Designing a minibinder against a GNAT family acetyltransferase

The surface that the binder covers combines a charged stretch of helix, hydrophobic side chains on strands, and neighbouring loops. It belongs to our target, an acetyltransferase (GNAT) family protein from Pseudomonadota.

Target sequence: MVQSAVMVENSQILYASEPELDVAEFRRVLVESGLGETRPVDDEARLRAMLSGANLVLTARLDVEGRPLIGVVRAVTDFSWVCYISELAVSQSAQGLGIGKGLMDEARRQLGPSVAISLISMPDAVGFYERIGMKRMAEAFWFSRKR

The binder is a 94-residue helical protein that meets this surface with its third helix.

Starting binder: SAEEEAARIVAAFREQVAPIADIVDASTDAGEPLPEAEKAAQLSKLAELATQVAQTQAETKAKGDKSPATREYLDKLRNIRIKILVLIIRLRNQ

Each trial makes one or two mutations in the template, meaning the best binder so far. Every structure and outcome here is computed, and none is measured in an experiment.

1. What happens if we mutate Ala54 to Lys, on the binder's second helix? Prediction: binding is expected to get a large boost. Alanine has no lasting contact with the target, whereas the long, positive lysine reaches Glu65 on a target loop and forms a salt bridge. That pairing probably outweighs the loss of packing between binder Lys83 and target Ser93. This variant becomes the template.

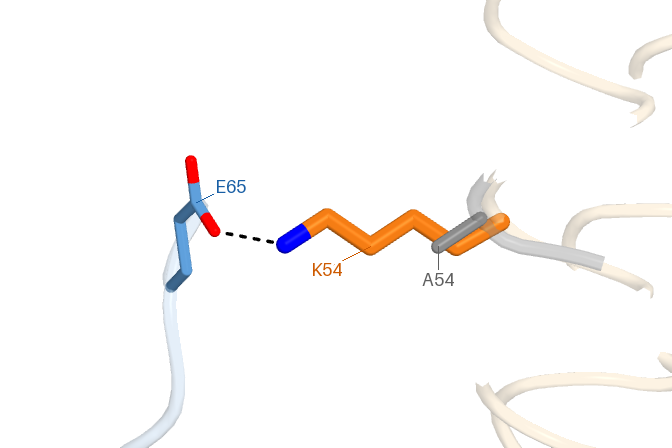
Ala54 to Lys is shown near target Glu65, with the old side chain gray, the new one orange and the target's residues blue. Each close-up shows one of several predicted models, with close polar atoms joined by dashes; the text counts only contacts that most of the models share.

2. How about Asp75 to Arg together with Ile89 to Lys, both on the third helix? Prediction: the pair is strongly deleterious in the model. Asp75 forms a salt bridge with target Arg28, while arginine, now matching that residue's charge, only grazes target Glu32. Lys89 keeps isoleucine's contact with target Leu97 and adds a hydrogen bond to the backbone of target Ser11, but binder Arg78 and Asn79 lose contacts. The charge reversal is a plausible cause, though it is not tested alone.

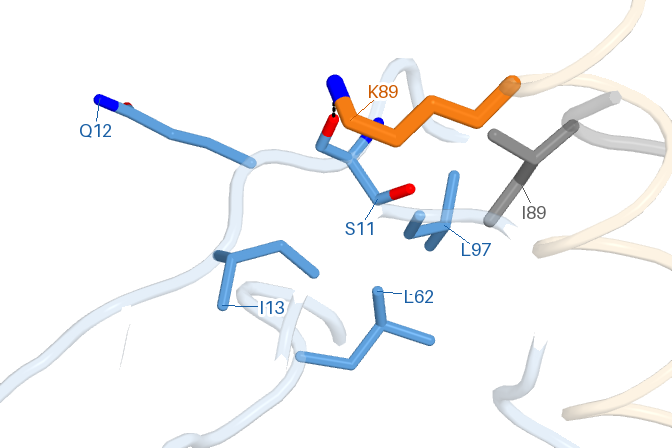
Ile89 to Lys is shown with target Ser11, Gln12, Ile13, Leu62 and Leu97.

3. Does it matter if we shorten Leu85 to Val on the third helix? Prediction: the mutation should be neutral. Leucine rests against target Leu62 and Val64, and valine reaches only Leu62. Binder Asn79 also stops packing against target Glu32. These losses seem to cost little, and the template keeps leucine.

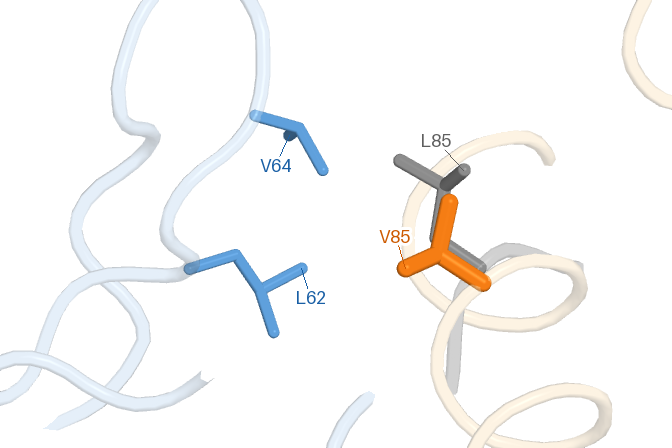
Leu85 to Val is shown beside target Leu62 and Val64.

4. What would you expect from Asp75 to Asn with Val86 to Met? Prediction: modelled binding is greatly diminished. In the template, Asp75 pairs with target Arg28, and Val86, further along the same helix, nestles against target Ala94 and Leu97. The variant cannot be placed reliably on the target, so its contacts are unknown. The missing charge, the longer side chain or both could be responsible.

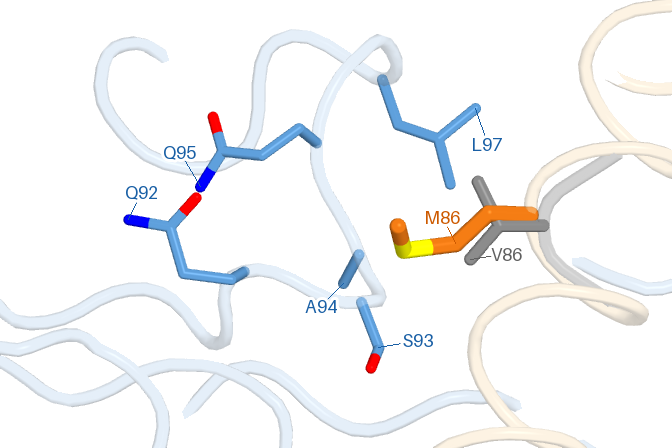
Val86 to Met is overlaid on the template's pose, near target Ser93, Ala94 and Leu97.

5. And if the only mutation is Lys83 to Asn, on the third helix? Prediction: this is expected to diminish binding. Lysine just brushes target Ser93, and the shorter, uncharged asparagine does the same. The contacts do not explain the decline, and lysine stays.

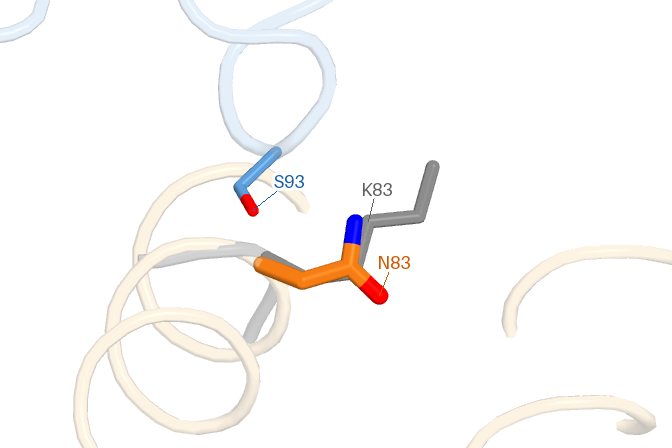
Lys83 to Asn is shown next to target Ser93.

6. What follows from Asn79 to Glu plus Val86 to Leu? Prediction: computed binding falls sharply. Asn79 lies against target Glu32 and makes a backbone hydrogen bond to target Ser93, but glutamate holds no steady contact. The binder shifts, with Leu86 leaving target Leu97 to touch target Leu62, Ile70 and Ser93 as well as Ala94. Binder Ile89 and Arg90 gain contacts, while Asp75 and Arg78 lose their salt bridges. Charge repulsion and extra bulk may both contribute.

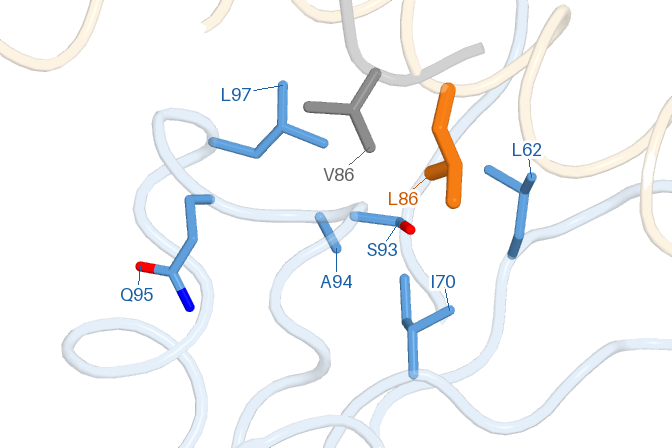
Val86 to Leu is shown among target Leu62, Ile70, Ser93, Ala94 and Leu97.

7. What does Val86 to Arg do by itself? Prediction: it is computed to be highly deleterious. Valine's compact hydrocarbon fits against target Ala94 and Leu97, and with arginine no dependable arrangement of the complex emerges. Because this mutation comes alone, we can infer that the site poorly accommodates a long, charged side chain.

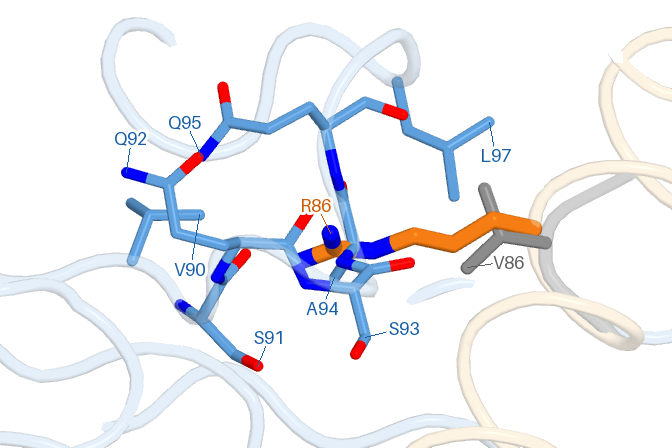
Val86 to Arg is laid onto the template's pose, with target residues including Ser93, Ala94 and Leu97.

8. How does the binder fare with Arg78 to Thr and Val86 to Thr, both on the third helix? Prediction: together they are expected to boost binding. Arg78 has a salt bridge to target Glu32 and a hydrogen bond to the backbone of target Leu69, but also presses against the positive target Arg28. Thr78 keeps only the packing on Arg28, without the like charge. Thr86, about valine's size, retains target Ala94 and Leu97 while its hydroxyl bonds to the backbone of target Ser93. Elsewhere, binder Asp75 trades its salt bridge with target Arg28 for packing, binder Asn79 gains a hydrogen bond to that arginine, and binder Lys83 regains its packing on target Ser93. Either mutation could supply the benefit, and both enter the template.

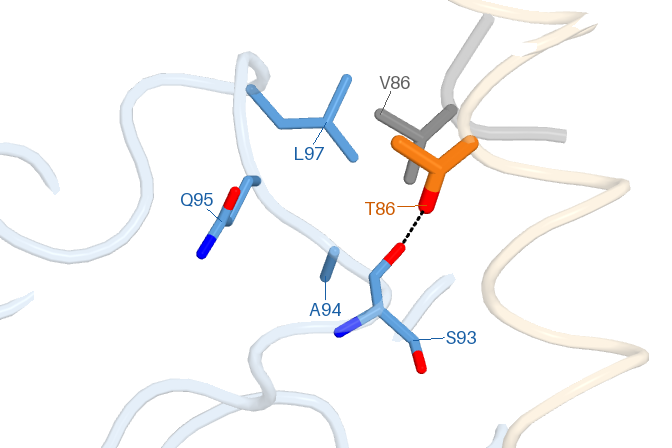
Val86 to Thr is shown with target Ser93, Ala94, Gln95 and Leu97.

9. On this template, what comes of Asn79 to Glu with Thr86 to Ser? Prediction: a large loss of binding is expected. Asparagine's neutral amide hydrogen bonds to both Arg28 and Glu32 of the target. Glutamate makes a salt bridge with the first but brings negative charge close to the second. Ser86 keeps the bond to target Ser93 and the contact with Leu97, yet, lacking threonine's methyl group, loses target Ala94. Repulsion and thinner packing are both plausible costs.

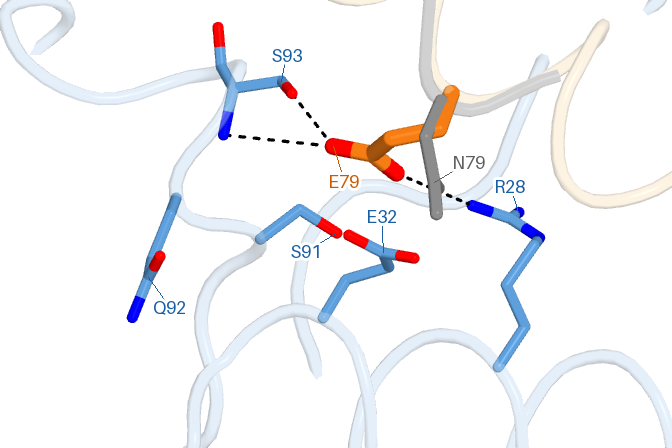
Asn79 to Glu is shown near target Arg28, Glu32 and Ser93.

10. Where do Lys54 to Gln and Thr86 to Trp take us? Prediction: the combination is modelled as severely deleterious. Lys54 pairs with target Glu65, and Thr86 fits against target Ser93, Ala94 and Leu97, but the variant has no trustworthy placement to compare. Glutamate's partner loses its charge, and tryptophan may be too bulky for the loop. We cannot separate the two effects.

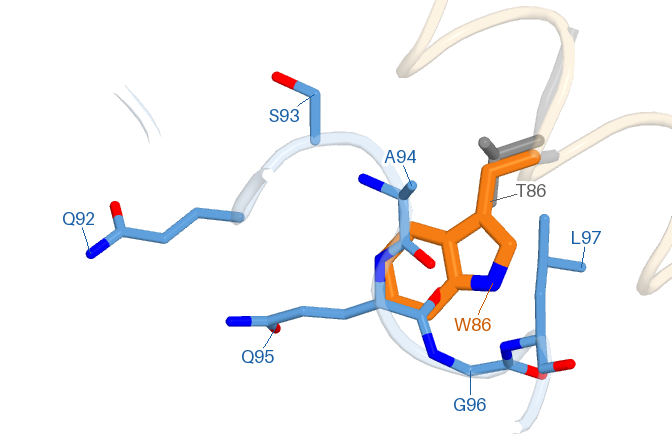
Thr86 to Trp is superimposed on the template's pose, beside the target loop from Gln92 to Leu97.

11. What if Lys83 to Asn is combined with Ile89 to Tyr? Prediction: expected binding drops steeply. In the template, these positions touch target Ser93 and target Gln12 and Leu97, respectively. The variant docks differently, with Asn83 against target Val8 and Tyr89 against target Pro68. The aromatic ring may fit isoleucine's site poorly, although Asn83 is already unfavorable alone in trial 5.

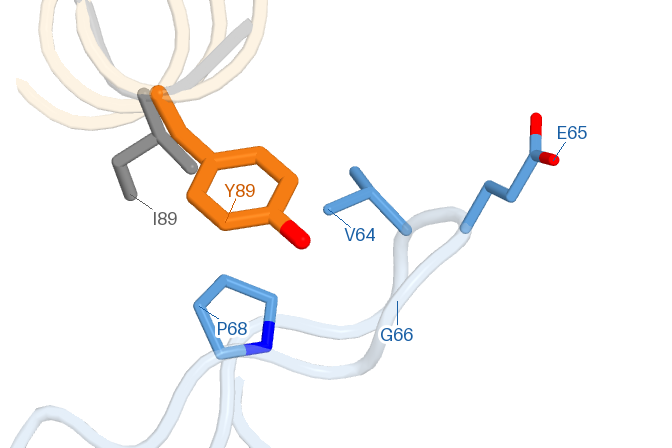
Ile89 to Tyr is shown with the old binder laid onto the new pose, near target Val64, Glu65, Gly66 and Pro68.

12. What is the effect of Arg71 to Ala, on the third helix, alongside Asn79 to Met? Prediction: the pair greatly diminishes computed binding. Neither residue at position 71 holds a contact with the target. Met79 preserves the packing on target Glu32 and the backbone bond to target Ser93, but cannot replace asparagine's hydrogen bonds to target Arg28 and Glu32. Their loss is the likelier explanation, though an indirect effect of Ala71 remains possible.

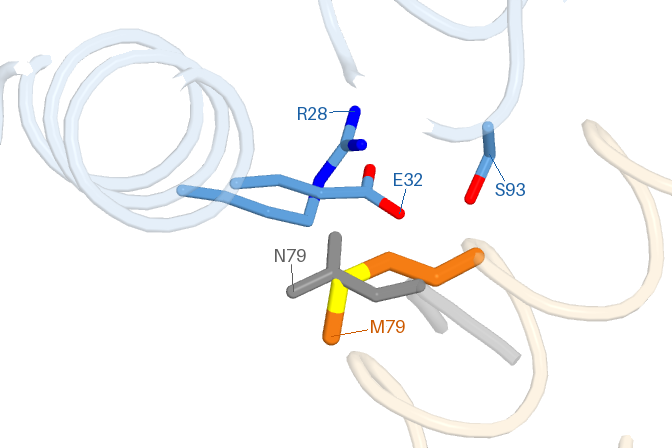
Asn79 to Met is shown with target Arg28, Glu32 and Ser93.

13. How would you rank Lys83 to Asn with Thr86 to Leu? Prediction: it is strongly deleterious to modelled binding. Asn83 hydrogen bonds to target Ser93, where lysine simply packs. Leu86 adds a contact with target Leu62 but gives up threonine's bond to the target backbone. The binder moves, its Asn79 losing bonds to target Arg28 and Ser93 and its Ile82 losing target Leu62. As in trial 6, leucine accompanies a shift, which suggests crowding.

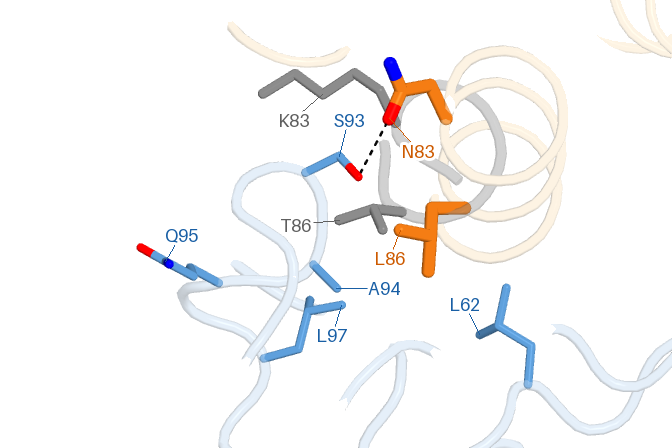
Thr86 to Leu and Lys83 to Asn are shown with target Leu62, Ser93, Ala94 and Leu97.

14. What about Asp75 to Thr with Arg92 to Lys, near the end of the third helix? Prediction: binding is expected to stay about the same. In this template Asp75 merely leans on target Arg28, and threonine does so too. Position 92 has no persistent target contact with either side chain. The template is retained.

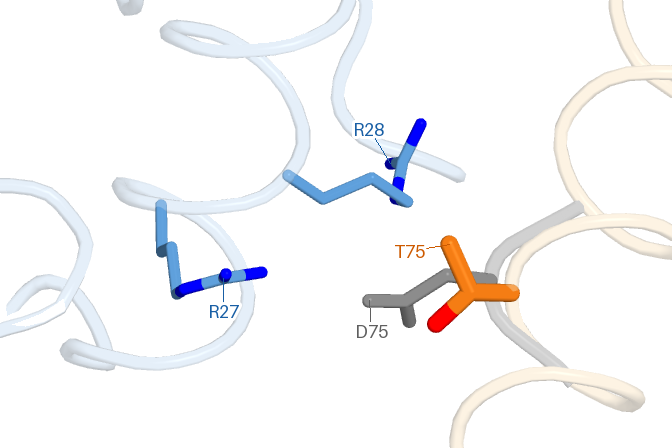
Asp75 to Thr is shown beside target Arg27 and Arg28.

15. What results from Lys54 to Thr with Glu72 to Asn, the latter on the third helix? Prediction: the pair is computed to be neutral. Thr54 loses the salt bridge to target Glu65, while Asn72 lightly touches target Arg27, where glutamate has no steady contact. Given trial 1, the contacts do not readily explain this. Perhaps the bridge matters less in this template, or Asn72 compensates. Neither mutation is kept.

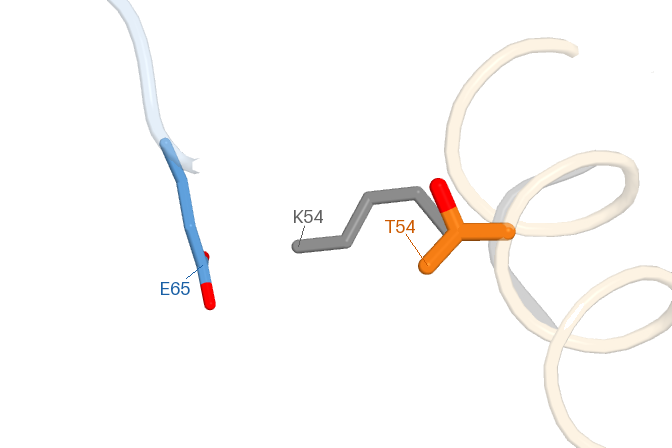
Lys54 to Thr is shown near target Glu65.

16. How does the interface respond to Ile82 to Glu, in the middle of the third helix? Prediction: binding is expected to be greatly diminished. Isoleucine sits among target Leu62, Pro68, Ile70, Ser93 and Ala94, a largely nonpolar patch. With glutamate, the binder's position becomes uncertain. Burying a charge there would probably cost its contact with water and offer little in return.

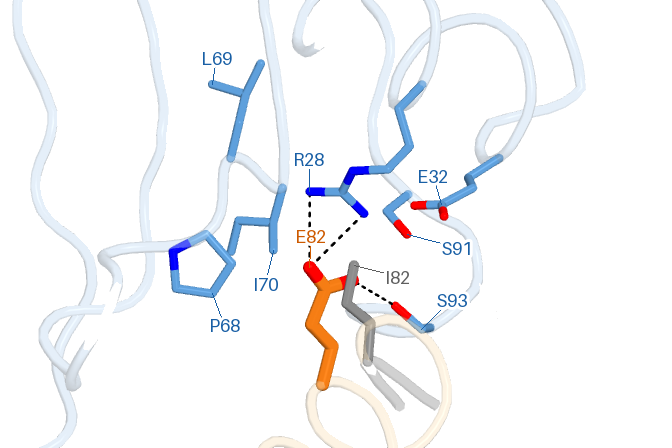
Ile82 to Glu is overlaid on the template's pose, with target residues including Pro68, Ile70 and Ser93.

17. What do Glu72 to Asp and Arg90 to Glu do together? Prediction: they are computed to be very deleterious. Asp72 gains a salt bridge with target Arg27, and position 90, late in the third helix, skims target Gln95, Gly96 and Leu97 both before and after. Binder Ile82 loses its contact with target Leu62. The charge reversal may matter, but these contacts hardly account for so large a decline.

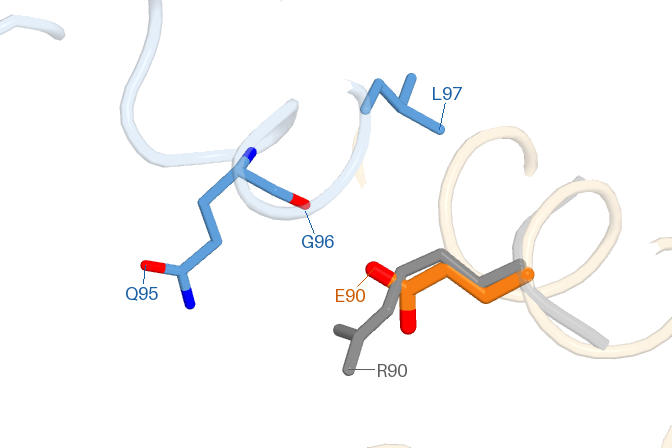
Arg90 to Glu is shown beside target Gln95, Gly96 and Leu97.

18. What happens with Ile88 to Gln and Arg92 to Lys, both on the third helix? Prediction: the pair is expected to be beneficial. Neither position steadily contacts the target before or after, so the interface offers no direct explanation. Lys92 also appears in the neutral trial 14, which hints at a role for Gln88 without isolating it. Both mutations join the template.

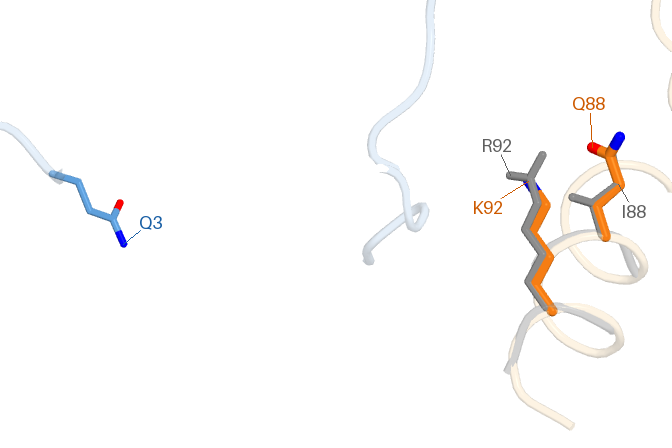
Ile88 to Gln and Arg92 to Lys are shown with target Gln3.

The best design overall is that of trial 18, predicted to bind far better than the start. It carries Ala54 to Lys, Arg78 to Thr, Val86 to Thr, Ile88 to Gln and Arg92 to Lys, and its interface is modelled with confidence.

Final binder: SAEEEAARIVAAFREQVAPIADIVDASTDAGEPLPEAEKAAQLSKLAELATQVKQTQAETKAKGDKSPATREYLDKLTNIRIKILTLQIRLKNQ

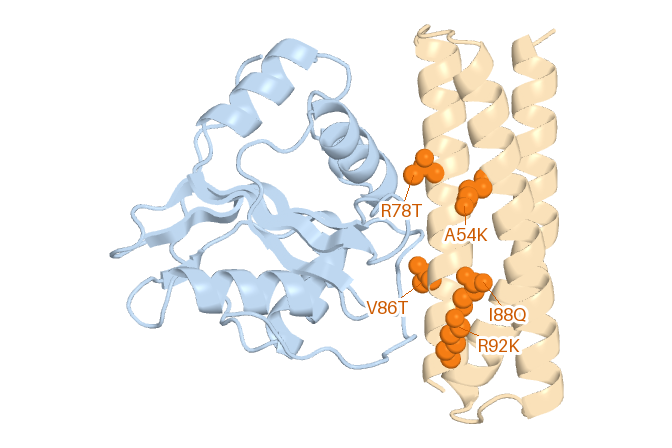
The whole final complex is shown with the target pale blue, the binder pale orange and the side chains that differ from the start as orange spheres.

So what does this target want from a binder? The predictions favor a hydrophobic centre on the third helix: Ile82 in the patch around target Leu62, Pro68 and Ile70, leucine or valine at position 85, and Ile89 against target Leu97. At binder position 86 they favor a small, branched side chain, either valine or threonine, the latter also bonding to the backbone of target Ser93.

Facing target Arg28 and Glu32, the favored design uses neutral polar residues, with Asn79 bonding to both charges and Thr78 alongside. Binder Lys83 is preferred to asparagine beside target Ser93. Around the edge, binder Arg81 bonds to the backbone of target Glu65, while Lys54 and Glu72 pair with target Glu65 and Arg27, although replacing those two together is predicted to be neutral.

The predictions argue most directly against glutamate at binder position 82 and arginine at 86. Other large residues at 86, glutamate or methionine at 79, lysine or tyrosine at 89, and charge reversals at 75 or 90 also look best avoided, though that evidence comes only from paired mutations.